Biochemist: The target is an HTH HARE-type domain-containing protein from Bacteroidota, possibly just one domain of it. The site spans helices and neighbouring loops, and the binder is a 126-residue nanobody.

Target sequence: MLNKLTLHEAIIEVLESKPGKKATTQEIASEINSKKLYIRKDKQQLPAYQVMMRTKLAKGRYHHLFDFMEPDIVKLKNIYTLK

Starting nanobody: QVQLQESGGGLVMTGGSLRLSCAVSGRISSRHFLAWFRQAPGKEREFVSGMSWATGSSYSADSVKDRFTISRDKTKNTVYLQMNSLKPEDTAVYYCAAVYAIIKDYVGKAEAYDYWGQGTQVTVSS

A model of the two together, with the target as the first chain:
């Protein structure tokens, strides 16, 4: 509970600032680690495969937020702000 | 992350009014979207009304749009649901929900919301 952001929220933060709102899983994990946007319970560095697991897999839970483009690119879908 | 706590539920007669409050704590940002859902016994949880935290732009389910109004007070970090002209079919547990970012097609879908309060009971009697 001590993280300010959940993992999927941290991924959103990273992708919103990227050209085309996309980046590789490795780029995303690296930025999350360097900015400490999300810290694992065991304090280990967030590996790229965990970004892939959350965005591509997780029983599709986050497919409404992300597109996964093989082999390793995550793209943020258009987030809607009501007028 | 955010935490949500509803209050203001109770028993009210048909035709009456009630205002629900949802206290928001934790980190709320300009992109957060807040909503009220309700669940009557034996029914699925259904969307009632929602709004952007930043702009205050909102919309409500057709069944309540002329009677219920969502609002928020940024200085108190609180979201409200003003319920007027209450009917027995409005009887339900009312939940406050929030999400960090929302996709338009998912505003009315409970699975899009990551944070939920415990719920407050509203009972409308004849």
């Amino acid at each position: 509970m001590l993280n300010k952001l959940t993992l999927h929220e941290a991924i959103i933060e990273v992708l919103e600032s990227k050209p085309g709102k996309k980046a590789t899983t490795q780029e995303i994990a690296s930025e999350i680690n360097s900015k400490k946007l999300y810290i694992r319970k065991d304090k280990q560095q967030l590996p790229a495969y965990q970004v892939m697991m959350r965005t591509k897999l997780a029983k599709g839970r986050y497919h409404h937020l992300f597109d996964f483009m093989e082999p390793d690119i995550v793209k943020l879908k258009n987030i809607y702000t009501l007028k | 992350q955010v935490q949500l706590q509803e209050s203001g539920g109770g028993l009210v007669m048909t035709g009456g009014s009630l205002r629900l409050s949802c206290a928001v704590s934790g980190r709320i940002s300009s992109r957060h979207f807040l909503a009220w859902f309700r669940q009557a016994p034996g029914k699925e949880r259904e969307f009632v009304s929602g709004m952007s935290w930043a702009t205050g732009s909102s919309y409500s389910a057709d069944s309540v749009k002329d009677r219920f109004t969502i609002s928020r007070d940024k200085t108190k970090n609180t979201v409200y649901l003003q319920m007027n002209s209450l009917k027995p079919e409005d009887t339900a547990v009312y939940y406050c929900a929030a999400v960090y970012a929302i996709i338009k097609d998912y505003v009315g879908k409970a699975e899009a919301y990551d944070y939920w309060g415990q719920g407050t009971q509203v009972t409308v009697s004849s």

How do they meet?

Structural biologist: Every structure and outcome here is computed, not measured. Numbering runs sequentially along each chain, with no antibody scheme. The binder's CDR3 supplies most contacts, reaching the target helix around E9, another helical patch at H64, and the loop around Y80. In CDR1, R31 forms salt bridges with target E13 and E16, while framework Q1 lies against the target's N-terminal loop.

Biochemist: The first variant has S to I at position 52, in CDR2, and I to P at position 103, in CDR3. S52 has no steady contact, and I103 rests against target L65, K77 and I79. How well does it bind?

Structural biologist: Probably better than before, so it becomes the current lead. I52 meets target Y80, and P103 meets target H64. Binder F33 moves from target L82 to Y80, and binder S57 also leaves L82. Nonpolar cover for the Y80 ring and a stiffer CDR3 could both help, but their effects aren't separated.

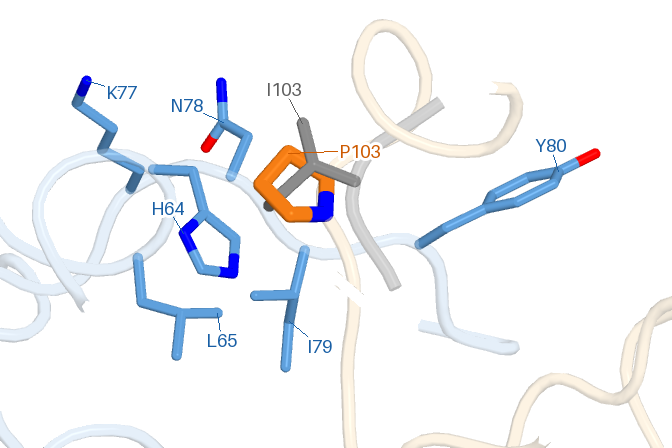
I to P at position 103 near target H64, L65 and I79, with the old side chain gray, the new one orange and target residues blue. In every panel, a dashed line is a polar contact in that particular model; the description keeps to bonds found in a majority of the models.

Biochemist: What about Y to I at position 100 with Y to S at position 115, both in CDR3? Y100 lies against target L5, E9 and I12 and hydrogen-bonds to E13, while Y115 hydrogen-bonds to target E9. A gain or a loss?

Structural biologist: A large predicted loss. The complex can't be modelled reliably, so new contacts are unknown. Isoleucine has no hydroxyl and serine has far less reach than tyrosine, which may undo the bonds to this acidic helix.

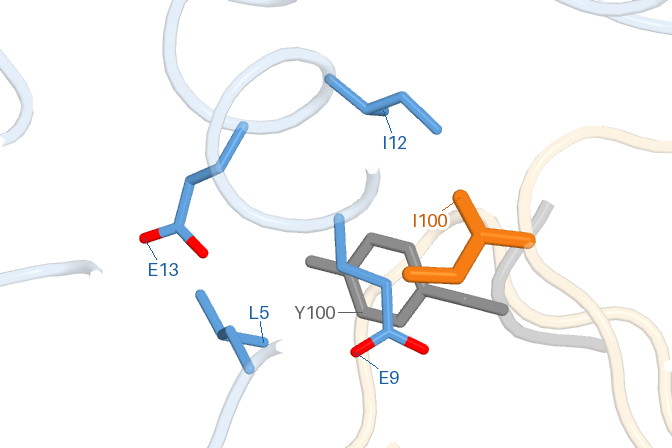
Y to I at position 100, with target L5, E9, I12 and E13.

Biochemist: Also in CDR3, take K to L at position 104 and D to S at position 114. K104 touches target Y80. D114, though close to the target's acidic E9, hydrogen-bonds to its H8 and forms a salt bridge with its R61. Affinity-enhancing or reducing?

Structural biologist: Expected to be strongly reducing. L104 still touches target Y80, but S114 has no stable partner, and binder Y115 loses its bond to target E9. I suspect the missing carboxylate, although binder I102 also loses its backbone bond to target Y80.

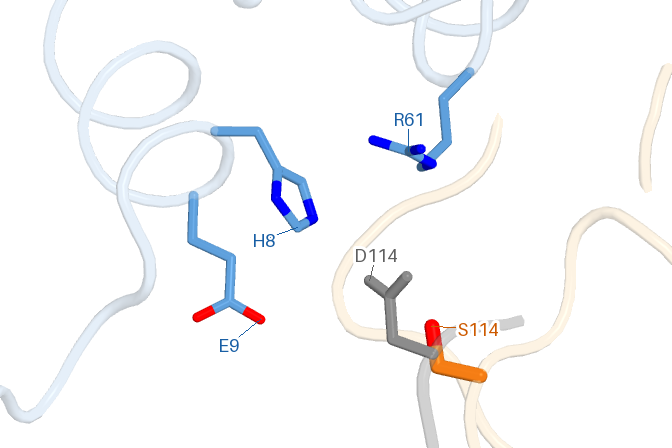
D to S at position 114, with target H8, E9 and R61.

Biochemist: Back to the tyrosines that bond to target E13 and E9. After Y to D at position 100 and Y to F at position 115, how well does it bind?

Structural biologist: Probably far less well, and no dependable pose emerges. Aspartate would put negative charge beside the target's glutamates, and phenylalanine lacks the bonding hydroxyl. Either could be responsible.

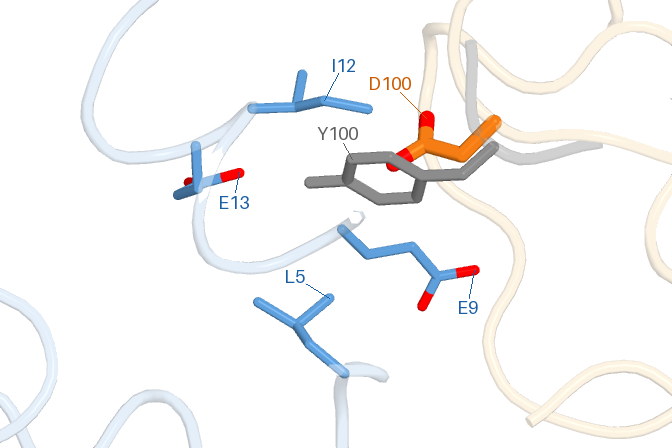
Y to D at position 100, laid onto the earlier design's pose, with target L5, E9, I12 and E13.

Biochemist: Consider S to T at position 58, in CDR2, and E to W at position 111, in CDR3. Neither old residue touches the target consistently. Gain or loss, in your view?

Structural biologist: Seemingly a gain in the prediction, and both edits join the current lead. T58 makes no steady contact, but W111 lies against target H64 and bonds through its backbone to target R61. Binder P103 adds target L65, and the backbone of binder R31 bonds to target Y80 as that of I102 lets go. An indole against histidine plausibly helps, though that edit isn't isolated.

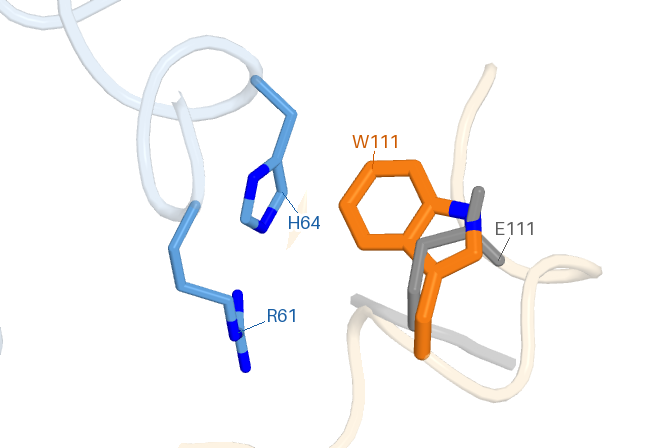
E to W at position 111, with target R61 and H64.

Biochemist: Now I to N at position 52 and W to E at position 111, replacing the side chains against target Y80 and H64. Enhancing or reducing?

Structural biologist: Expected to be reducing. N52 only grazes Y80, and E111 keeps the backbone bond to target R61 but loses the H64 packing. That suggests the bond alone can't make up for lost side-chain contact with those rings.

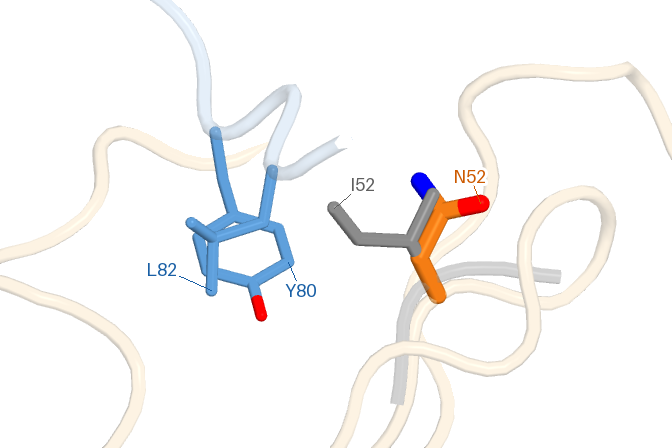
I to N at position 52, with target Y80 and L82.

Biochemist: How does it bind after I to S at position 52 and A to G at position 112? I52 sits against target Y80, and A112, in CDR3, brushes target R61 and H64.

Structural biologist: Probably much less well than the current lead. S52 has no lasting contact, and G112 just skims H64. Binder F33 loses target Y80, and binder P103 loses target L65. I52 may help seat F33, while glycine may loosen CDR3.

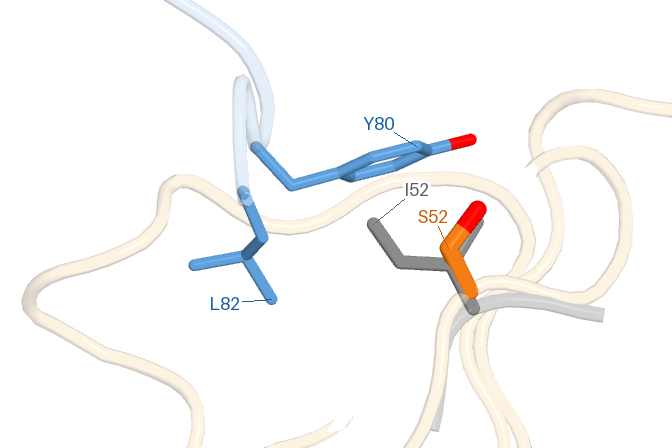
I to S at position 52, with target Y80 and L82.

Biochemist: Is I to V at position 102 with W to I at position 111 a gain or a loss? I102, in CDR3, lightly touches target I79 and Y80, while W111 engages target R61 and H64.

Structural biologist: Seemingly a loss, as modelled. V102 makes a backbone bond to target Y80, while binder R31 loses its own. I111 keeps the bond to R61 and leans on that residue instead of H64. A branched aliphatic group may be a poor substitute for a broad ring.

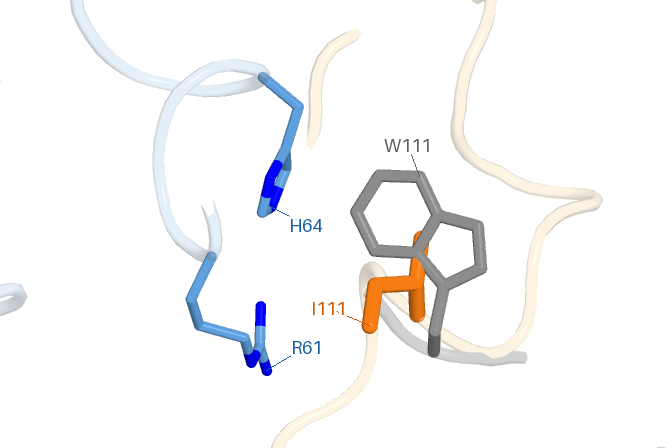
W to I at position 111, with target R61 and H64.

Biochemist: Take R to K at position 31 and Y to F at position 113. R31 packs and pairs charges with target E16, besides its backbone bond to Y80. Y113, in CDR3, grazes target R61. Enhancing or reducing?

Structural biologist: Expected to be neither, so the current lead stays. K31 keeps the E16 contacts and adds target T81, and binder I102 takes over bonding to Y80. F113 still grazes R61. Either positive side chain apparently serves at position 31, and the hydroxyl at 113 looks dispensable.

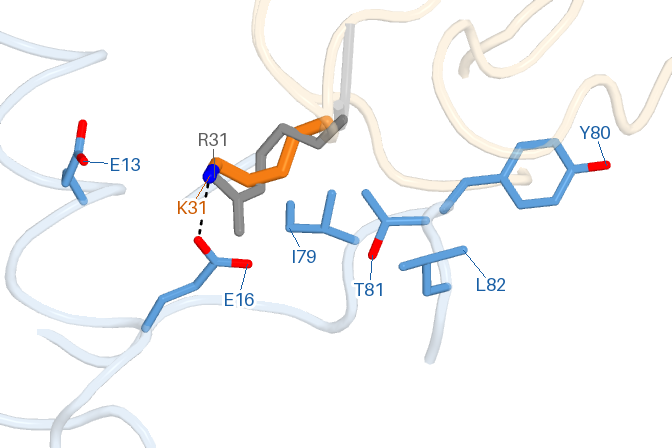
R to K at position 31, with target E13, E16, Y80 and T81.

Biochemist: And with W to T at position 111 and Y to R at position 115? W111 meets target R61 and H64, and Y115 bonds to target E9. How well does that bind?

Structural biologist: Probably far less well, with no trustworthy placement on the target. Arginine could in principle pair with E9, but its shape may not fit, and threonine offers H64 little surface.

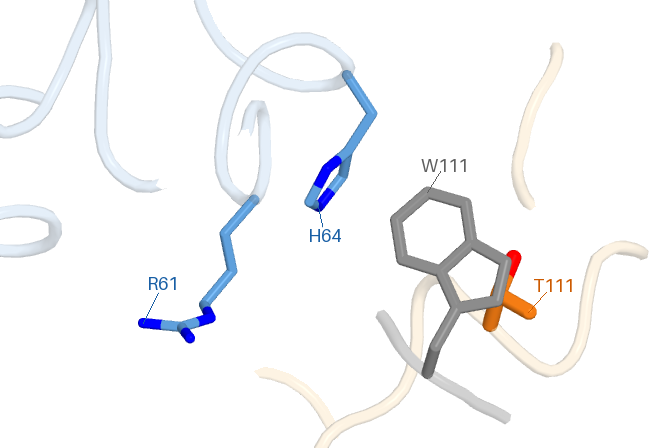
W to T at position 111, with target R61 and H64.

Biochemist: Another variant has A to F at position 112 and D to M at position 114. A112 skims target R61 and H64, and D114 bonds to target H8 and R61. Gain or loss?

Structural biologist: Seemingly a large loss, and the predicted pose is too uncertain to read. Methionine can't form the salt bridge, and phenylalanine may crowd a space that suits alanine.

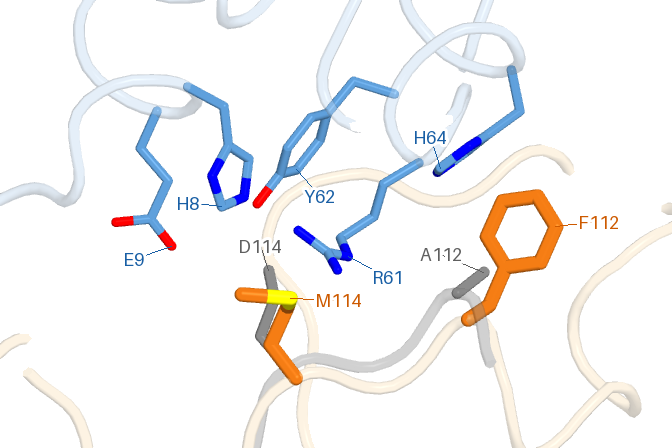
D to M at position 114 and A to F at position 112, with target H8, E9, R61 and H64.

Biochemist: What is expected of Y to N at position 106 with D to H at position 114? Y106, in CDR3, rests on target H64, and D114 links target H8 and R61.

Structural biologist: It's expected to reduce affinity sharply. There is no reliable model of the contacts, but losing both an aromatic partner for H64 and the negative charge facing R61 is a plausible cause.

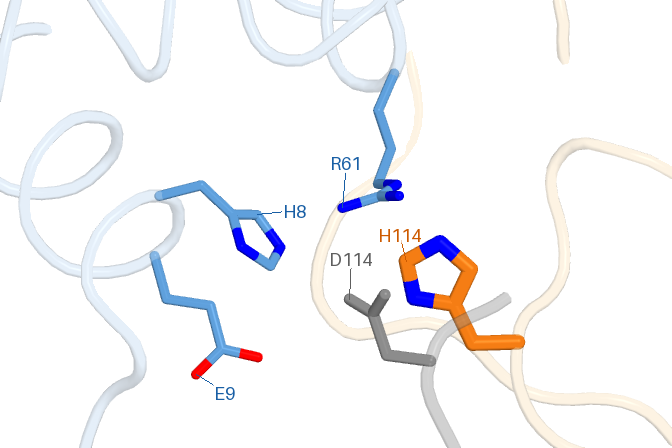
D to H at position 114, with target H8, E9 and R61.

Biochemist: How well does it bind after S to D at position 30 and P to V at position 103? S30, in CDR1, brushes target L82, while P103 nestles against target H64, L65 and I79.

Structural biologist: Probably much less well. D30 finds no steady partner, and V103 only grazes target H64 and the stretch from K77 to Y80. Binder I102 and K104 gain contact with Y80, while R31 loses its bond there. Proline's ring may hold a loop shape that valine can't, though the aspartate could contribute.

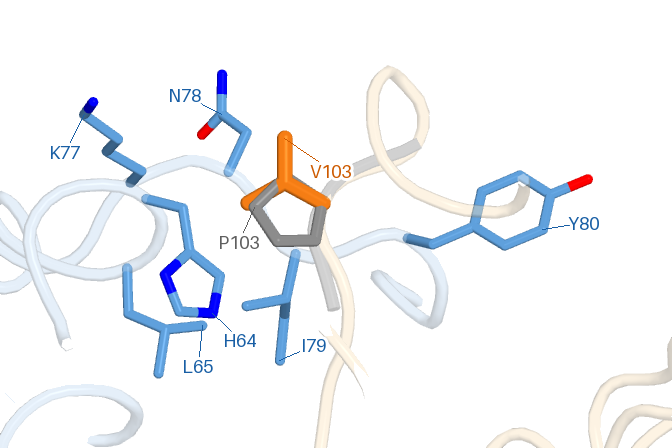
P to V at position 103, with target H64, L65 and K77 through Y80.

Biochemist: Would you call I to L at position 102 with W to R at position 111 a gain or a loss? I102 skims target I79 and Y80, and W111 contacts target R61 and H64.

Structural biologist: A predicted loss. L102 gains packing and a backbone bond with Y80, but R111 hardly reaches H64 and drops the R61 bond. Binder P103 also leaves target I79. Arginine may be unwelcome near the positive R61, and the new Y80 contacts apparently don't compensate.

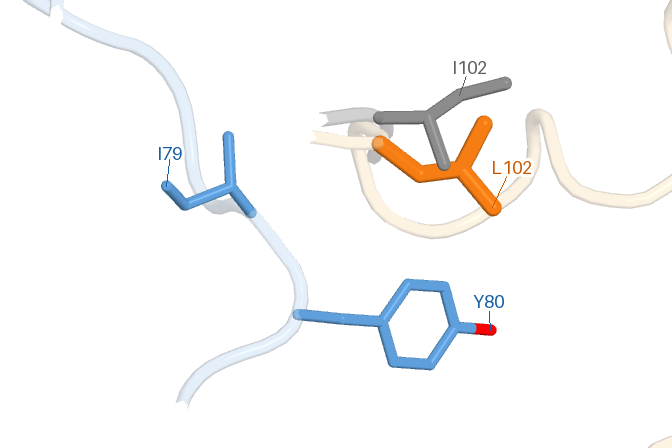
I to L at position 102, with target I79 and Y80.

Biochemist: Then R to V at position 31 and I to W at position 52. R31 pairs with target E16, and both old residues contact target Y80. Enhancing or reducing?

Structural biologist: Expected to be strongly reducing, with no convincing pose. Valine has no charge to offer E16, and tryptophan may be too bulky beside Y80. I can't apportion the blame.

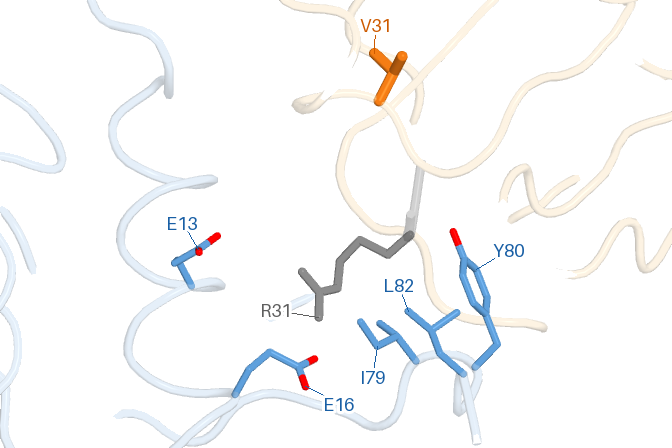
R to V at position 31, laid onto the earlier design's pose, with target E13, E16 and Y80.

Biochemist: How does it bind with P to L at position 103 and D to N at position 114? P103 contacts target H64, L65 and I79, and D114 bonds to target H8 and R61.

Structural biologist: Probably far less well, and its position on the target is unresolved. Asparagine keeps aspartate's size without its charge, while leucine frees the backbone that proline restrains. Both could matter.

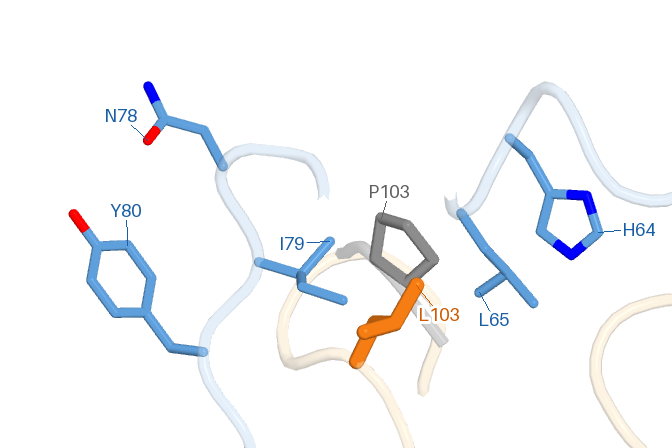
P to L at position 103, with target H64, L65 and I79.

Biochemist: What about P to N at position 103 and Y to L at position 106? Both old residues touch target H64, and P103 also meets L65 and I79. Gain or loss?

Structural biologist: Seemingly a large loss in predicted binding. N103 trades that packing for a hydrogen bond to the backbone of target N78. L106 still touches H64, but binder A101 loses target I12. A polar amide likely suits this largely nonpolar patch poorly, though losing the tyrosine may also cost something.

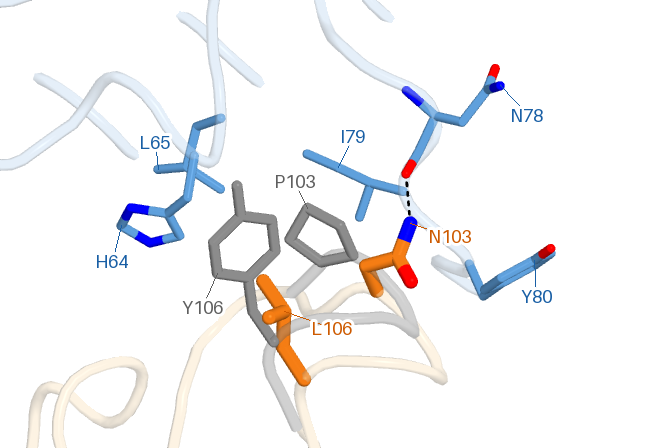
P to N at position 103 and Y to L at position 106, with target H64, L65, N78 and I79.

Biochemist: Take F to D at position 33 and Y to W at position 113. F33, in CDR1, lies against target Y80, and Y113 brushes target R61. Enhancing or reducing?

Structural biologist: Expected to be greatly reducing. Neither new residue holds a target contact, and binder R31 loses its backbone bond to Y80. Replacing that ring's aromatic neighbour with a charge is the likelier cause, though tryptophan could disturb CDR3.

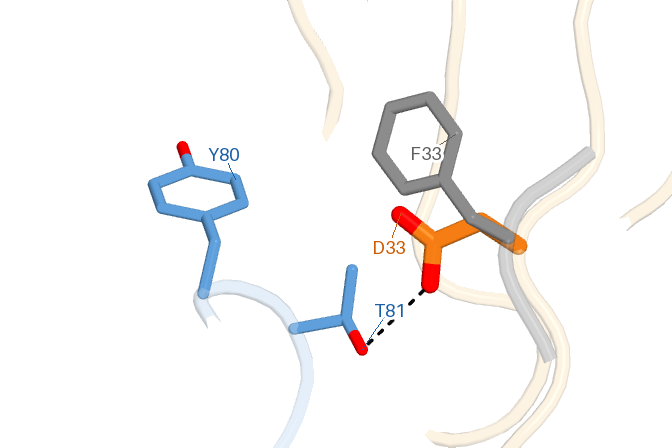
F to D at position 33, with target Y80 and T81.

Biochemist: Which design comes out best overall?

Structural biologist: The current lead, carrying S to I at position 52, S to T at position 58, I to P at position 103 and E to W at position 111. It is predicted to bind far better than the start, with a confidently modelled interface.

Final sequence: QVQLQESGGGLVMTGGSLRLSCAVSGRISSRHFLAWFRQAPGKEREFVSGMIWATGSTYSADSVKDRFTISRDKTKNTVYLQMNSLKPEDTAVYYCAAVYAIPKDYVGKAWAYDYWGQGTQVTVSS

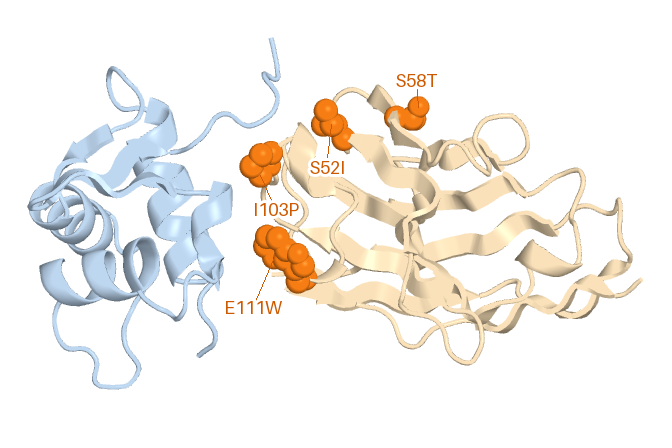
The whole final complex, with the target pale blue, the binder pale orange and side chains that differ from the start as orange spheres.

Biochemist: So what does this target want from a binder?

Structural biologist: The edits come in pairs, so individual roles are inferred. Along the target's acidic helix, the predictions favor tyrosines at binder positions 100 and 115, and arginine or lysine at 31 facing target E16. They favor aspartate at 114, linking target H8 and R61, since every variant replacing it fares far worse.

Elsewhere they favor close packing: binder F33 and I52 against target Y80, binder P103 against target H64, L65 and I79, and the rings of binder Y106 and W111 against H64. They argue against polar residues at 33, 52 or 103, excess bulk at 52, and giving up the proline or those aromatic side chains. In these predictions, a new backbone hydrogen bond doesn't make up for losing that packing.